# Side-chain replacements in a minibinder for an HxlR family regulator

The target is an HxlR family transcriptional regulator from Actinomycetes.

Target sequence: MVTKQDTDLSRADSLAREIFSDVANKWAFLIIETLGERTLRFSELRNEVEGISHKMLTQNLRMLERNGLLVRKVHPTVPPRVEYTLTEPGQGLRATVDSMCGWTQRFIEDIEAARRSFDG

Starting binder sequence: SGREERIEEVQAAVLIFAAIAAVAEIKREGKGQEGIDEAARELRERLEKHVDPEDAERIARFYKEQMELFAKLPDETIERLAGEAFAMLISAL

Backbone model:
């Protein structure tokens, strides 16, 4: 942190960067899309997310839980039933995917236009 | 498939959001390329826990390339873009 005035802004940017950095992989978004509004068990997720290994699913579920994007619920049955559900923030991220894609497309076009104007 | 193409598009968008936020912070700290190199290394190290090493390297390279592009923009432009990205994240959360 450079100044006391920059502390709160840098903290917010740092949090956004950490969340986006953690979910910047196909497994994270495939899990989010697959869960949707549903509550699923580990085996159901693994079957629906094609190609994910047990290890990758476990590690991505832990990361998503740490970031507050889903919750893990353990039912004390025999054997124990573990289920996963998106949180409100997880639903929010899922719902803004189109807006994020549209925004970045326009942003890329702006950069390309600026570069052309500079070179021209 | 359409689902896979969409996920790749989402991944790229998320990386661009992260890169804008990183460059804004790097510029506020008065750093240049060394800040970009550090941010890319940090991303690769975090991703290696969740993806194969080859994928982590590819993603980190894309991220670094985006930060290098954004670093060439005026500071006011980067701060505006970072504010827009943050507002979008907050509306999602």
């Amino acid at each position: 942190m450079v100044t006391k005035q920059d502390t709160d802004l840098s903290r917010a940017d740092s949090l956004a960067r950490e969340i986006f950095s953690d979910v910047a992989n196909k497994w994270a978004f495939l899990i989010i899309e697959t869960l949707g509004e549903r509550t699923l068990r580990f085996s159901e997720l693994r079957n629906e997310v094609e190609g994910i290994s047990h290890k990758m699913l476990t590690q991505n579920l832990r990361m998503l839980e740490r970031n507050g994007l889903l919750v893990r619920k353990v039912h004390p049955t025999v054997p124990p039933r573990v289920e996963y559900t998106l949180t409100e923030p997880g639903q929010g991220l899922r719902a803004t995917v189109d807006s994020m894609c549209g925004w970045t497309q326009r942003f890329i076009e702006d950069i390309e236009a600026a570069r052309r104007s500079f070179d021209g | 498939s359409g689902r896979e193409e969409r996920i790749e598009e989402v991944q790229a968008a998320v990386l661009i959001f992260a890169a804008i936020a990183a460059v804004a912070e790097i510029k506020r700290e008065g750093k240049g390329q060394e800040g970009i190199d550090e941010a890319a290394r940090e991303l690769r190290e975090r991703l290696e826990k969740h993806v194969d090493p080859e994928d982590a390297e590819r993603i980190a390279r894309f991220y670094k390339e985006q930060m290098e592009l954004f670093a060439k923009l005026p500071d006011e432009t980067i701060e505006r873009l970072a504010g827009e990205a943050f507002a979008m994240l907050i509306s999602a959360l």

Every structure and binding outcome described here is computed rather than measured.

## F70Y

Is F70Y predicted to improve on the starting design? No, the two are roughly equal. In binder helix 3, phenylalanine rests against target F107 and I111, while tyrosine keeps only I111. The starting design remains the parent, the best design so far, from which the next candidate is made.

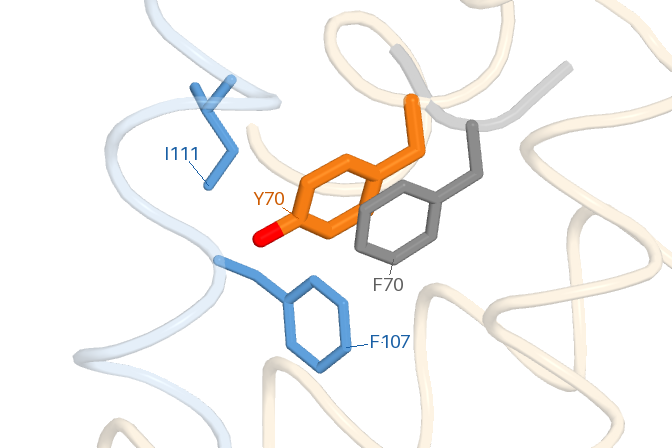
F70Y beside target F107 and I111, with the old side chain gray, the new one orange and target residues blue. In every panel, a dashed line is a polar contact in that particular model; some don't hold up in repeat predictions, and the text doesn't count them.

## L47Q

Is the predicted effect of L47Q on affinity enhancing, neutral or detrimental? Strongly enhancing. Leucine in binder helix 2 only grazes target S21, A24 and N25. Glutamine hydrogen-bonds to the backbone of target S21 and D22, and both bonds to and lies against N25. Its amide probably satisfies polar groups that a hydrocarbon cannot. This candidate becomes the parent.

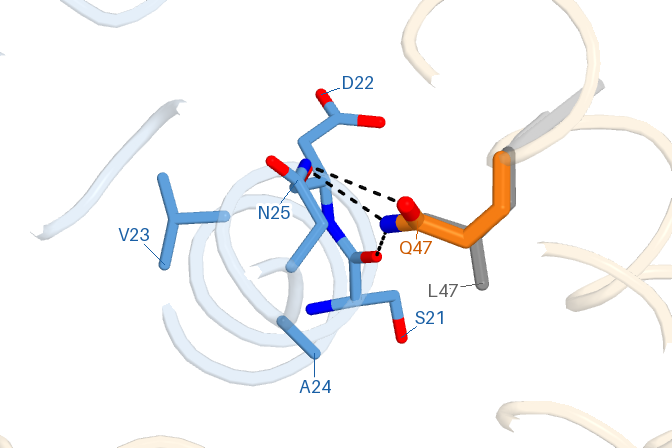
L47Q beside the target stretch from S21 to N25.

## K49S

True or false: K49S is expected to cost the binder some binding? False; predicted binding is retained. Lysine in binder helix 2 hardly reaches target Q59, and serine only skims M56 and Q59. A salt bridge appears between binder E84 and target R106, but the parent stays.

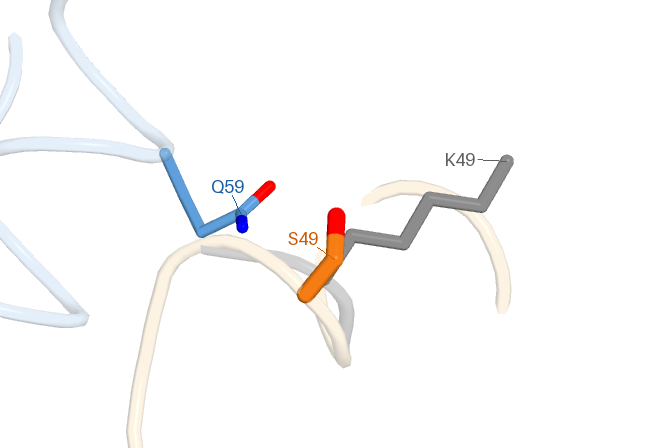
K49S near target Q59.

## Q47D

What happens to binding if you introduce Q47D? Predicted binding decreases. Aspartate loses glutamine's hydrogen bonds to target S21, D22 and N25, keeping only a faint contact with S21. It is probably too short, cannot donate hydrogen bonds, and may be repelled by target D22. Glutamine is kept.

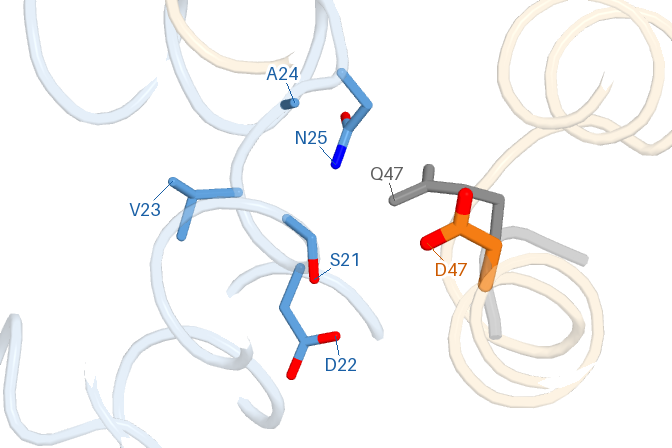
Q47D with target residues S21 through N25.

## F17Y

Would you expect F17Y to destabilise the complex? No, modelled stability stays about the same. Either ring in binder helix 1 sits against target M100 and W103. Tyrosine adds a hydrogen bond to the M100 backbone, which may only repay the cost of taking its hydroxyl out of water. The parent keeps F17.

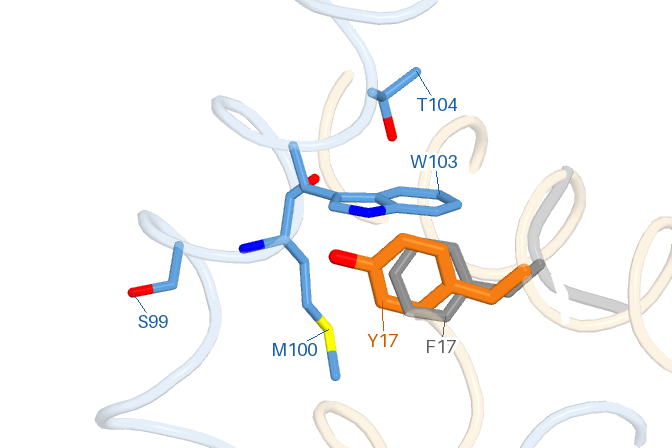
F17Y among target S99, M100, W103 and T104.

## H50L

Is H50L predicted to be an improvement on the parent? Yes, an improvement. Histidine in binder helix 2 contacts target N60 and M63, with a backbone hydrogen bond to N60. Leucine preserves these and adds Q59, plausibly because an aliphatic side chain fits better against methionine and the carbon portions of its neighbours. H50L is carried forward with L47Q.

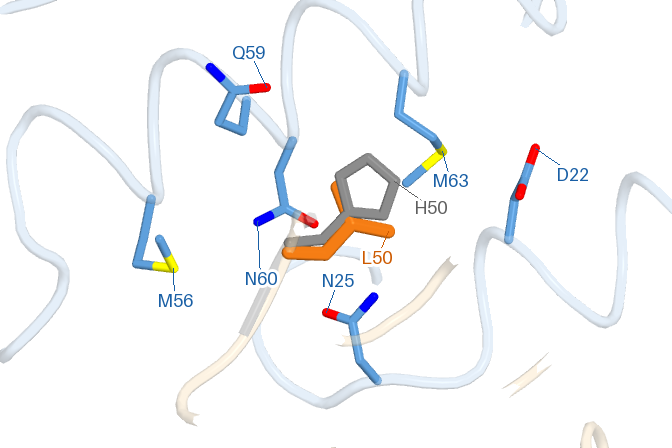
H50L with nearby target residues, including Q59, N60 and M63.

## Q11L

How would you classify Q11L: enhancing, neutral or detrimental? Neutral for predicted affinity. Glutamine in binder helix 1 hydrogen-bonds to the backbone of target A24 and touches N25. Leucine lies against both without that bond, so packing may offset the loss. The parent is unchanged.

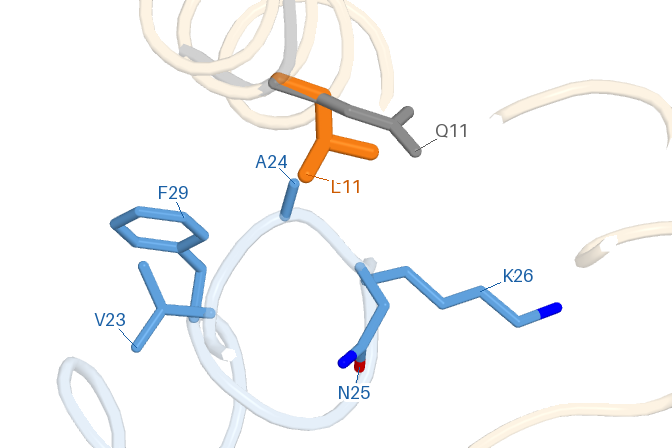
Q11L beside target V23 through K26 and F29.

## R6Y

Is it true that R6Y would sacrifice some binding? No, computed binding holds about level. Arginine in binder helix 1 forms salt bridges with target E33 and D98, whereas tyrosine hydrogen-bonds to D98. The charge pairing therefore seems dispensable, though R6 stays in the parent.

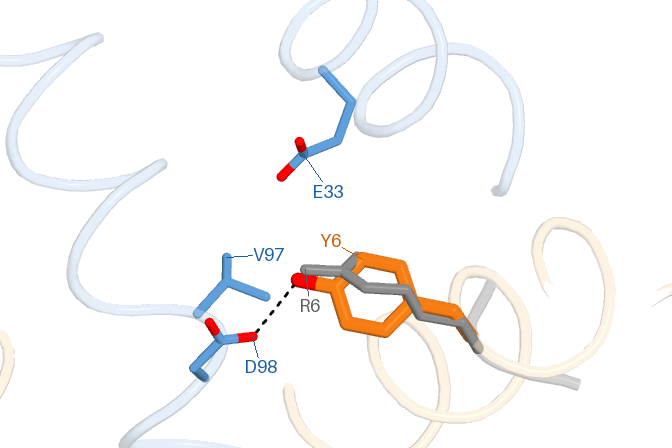
R6Y with target E33, V97 and D98.

## K49E

Suppose you make K49E: how does binding respond? It is predicted to stay put. Lysine and glutamate alike only brush target M56 and Q59 from binder helix 2, which probably explains why reversing the charge matters so little. The replacement is not kept.

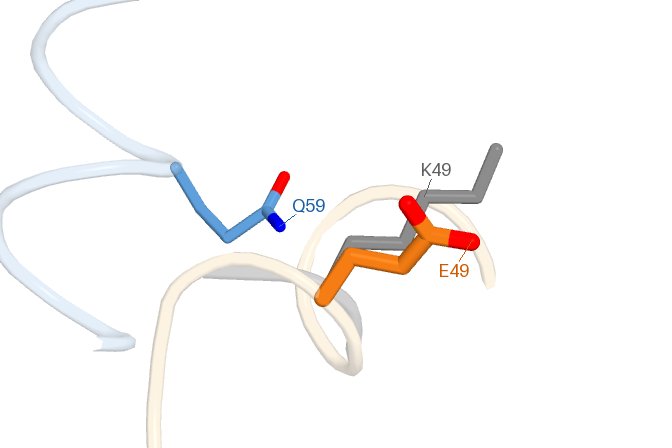
K49E near target Q59.

## A22I

Is A22I likely to make the complex less stable? No, its predicted stability hardly moves. Alanine in binder helix 1 sits against target R17, which the larger isoleucine only grazes. Binder I16, I20 and F70 gain contact with target F107, with no clear net benefit, and the parent stands.

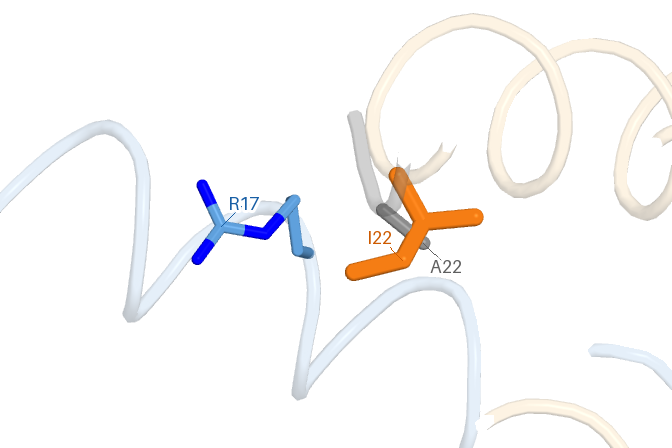
A22I beside target R17.

## M88F

Do the predictions place M88F above the parent? No, they are about even. From binder helix 4, methionine and phenylalanine both cover target S99, M100 and W103, suggesting that either large hydrophobic side chain serves. M88 remains.

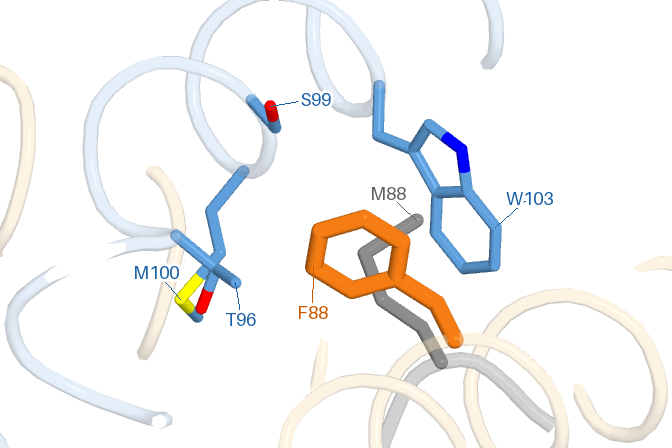
M88F among target T96, S99, M100 and W103.

## Q47R

Would you call Q47R enhancing, neutral or detrimental to affinity? Severely detrimental, as predicted. Arginine hydrogen-bonds to the backbone of target S21 and A24 and leans on D22 and A24, but lacks glutamine's bonds to D22 and N25. Nearby, binder Q11 shifts its hydrogen bond from target A24 to K26, and binder L43 loses target S21. Arginine may be too long to fit without disturbing its neighbours, and Q47 stays.

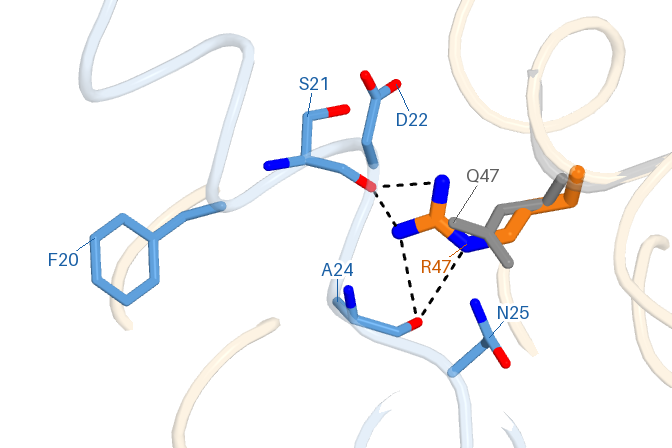
Q47R with target F20, S21, D22, A24 and N25.

## V51W

True or false: V51W would weaken the binder's hold? True, predicted binding drops. Valine in the binder loop after helix 2 contacts target N25, and tryptophan extends to K26 and W27 as well. However, binder Q11 and I59 lose contact with target N25, and Q11 loses its hydrogen bond to target A24. The bulky ring may displace more useful contacts than it adds. The parent keeps valine.

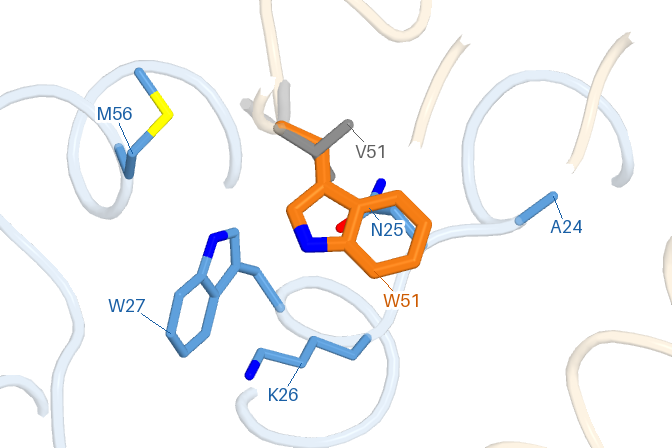
V51W near target A24 through W27 and M56.

## I20L

What does introducing I20L do to binding? Modelled binding stays much the same. Both isomers meet target W103 from binder helix 1, probably offering its ring a similar hydrophobic surface. Binder F70 gains contact with target F107, but the parent is retained.

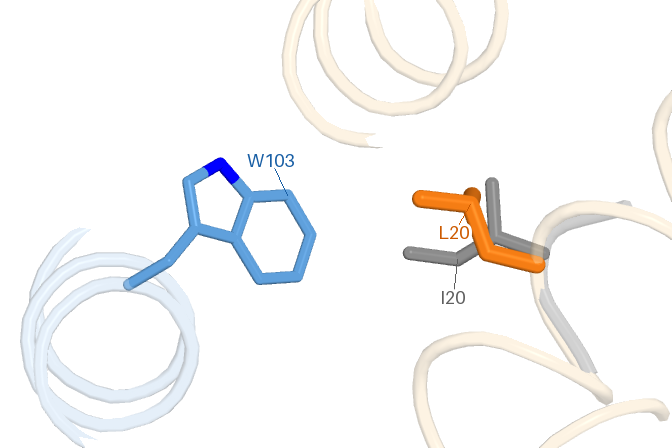
I20L beside target W103.

## A18L

Would you expect A18L to destabilise the complex? No, it is predicted to stabilise it. Alanine in binder helix 1 touches target F20, while leucine also reaches R17, probably filling space between the ring and arginine's carbon chain. Other contacts shift too: binder R3 gains a salt bridge with target E33, while binder F17 loses target F20. This candidate becomes the parent.

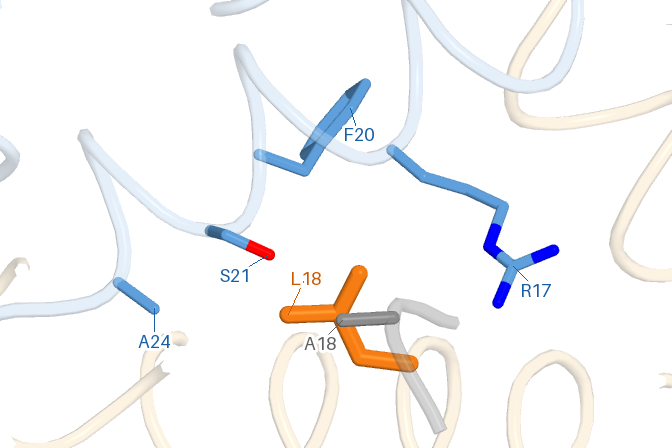
A18L among target R17, F20, S21 and A24.

## Q47F

Is Q47F predicted to outdo the parent? No, it is a step backward. Phenylalanine lies against target S21, D22, A24 and N25 but makes none of glutamine's hydrogen bonds. Filling this polar site is apparently not enough, and glutamine stays.

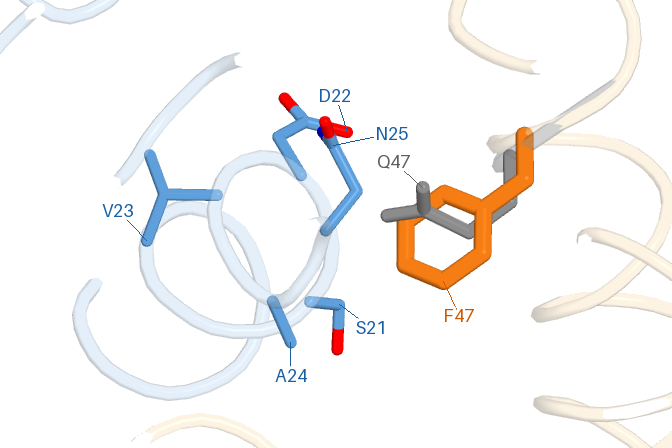
Q47F beside target S21 through N25.

## A18L+L47Q+H50L

The best design of the series carries these three replacements and is predicted to be far better than the start.

Final binder sequence: SGREERIEEVQAAVLIFLAIAAVAEIKREGKGQEGIDEAARELRERQEKLVDPEDAERIARFYKEQMELFAKLPDETIERLAGEAFAMLISAL

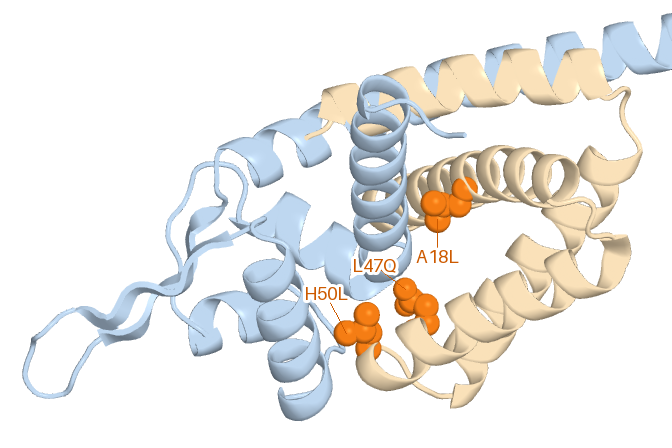
The whole final complex, with the target pale blue, the binder pale orange and the side chains of A18L+L47Q+H50L as orange spheres.

## What this target wants from a binder

The predictions favor a broad hydrophobic face with a well-fitted polar anchor. In binder helix 1, I7, V10 and V14 gather around target F29, while binder F17 and I20 meet target W103. In helix 4, binder M88 covers target M100 and W103, and binder L89 meets target F20. Salt bridges join binder R3, R6, R46 and R80 to target E33, D98, D22 and D110, respectively.

The anchor is binder position 47, where glutamine's neutral amide bonds to target N25 and the backbone of S21 and D22. Leucine is favored at binder position 18, against target R17 and F20, and at position 50, against target Q59, N60 and M63.

The predictions argue against leucine, aspartate, phenylalanine or arginine at binder position 47, and against tryptophan in place of the compact V51. The replacements tried at binder positions 6, 11, 17, 20, 22, 49, 70 and 88 change little, so an extra hydrogen bond or a larger side chain does not by itself raise predicted affinity.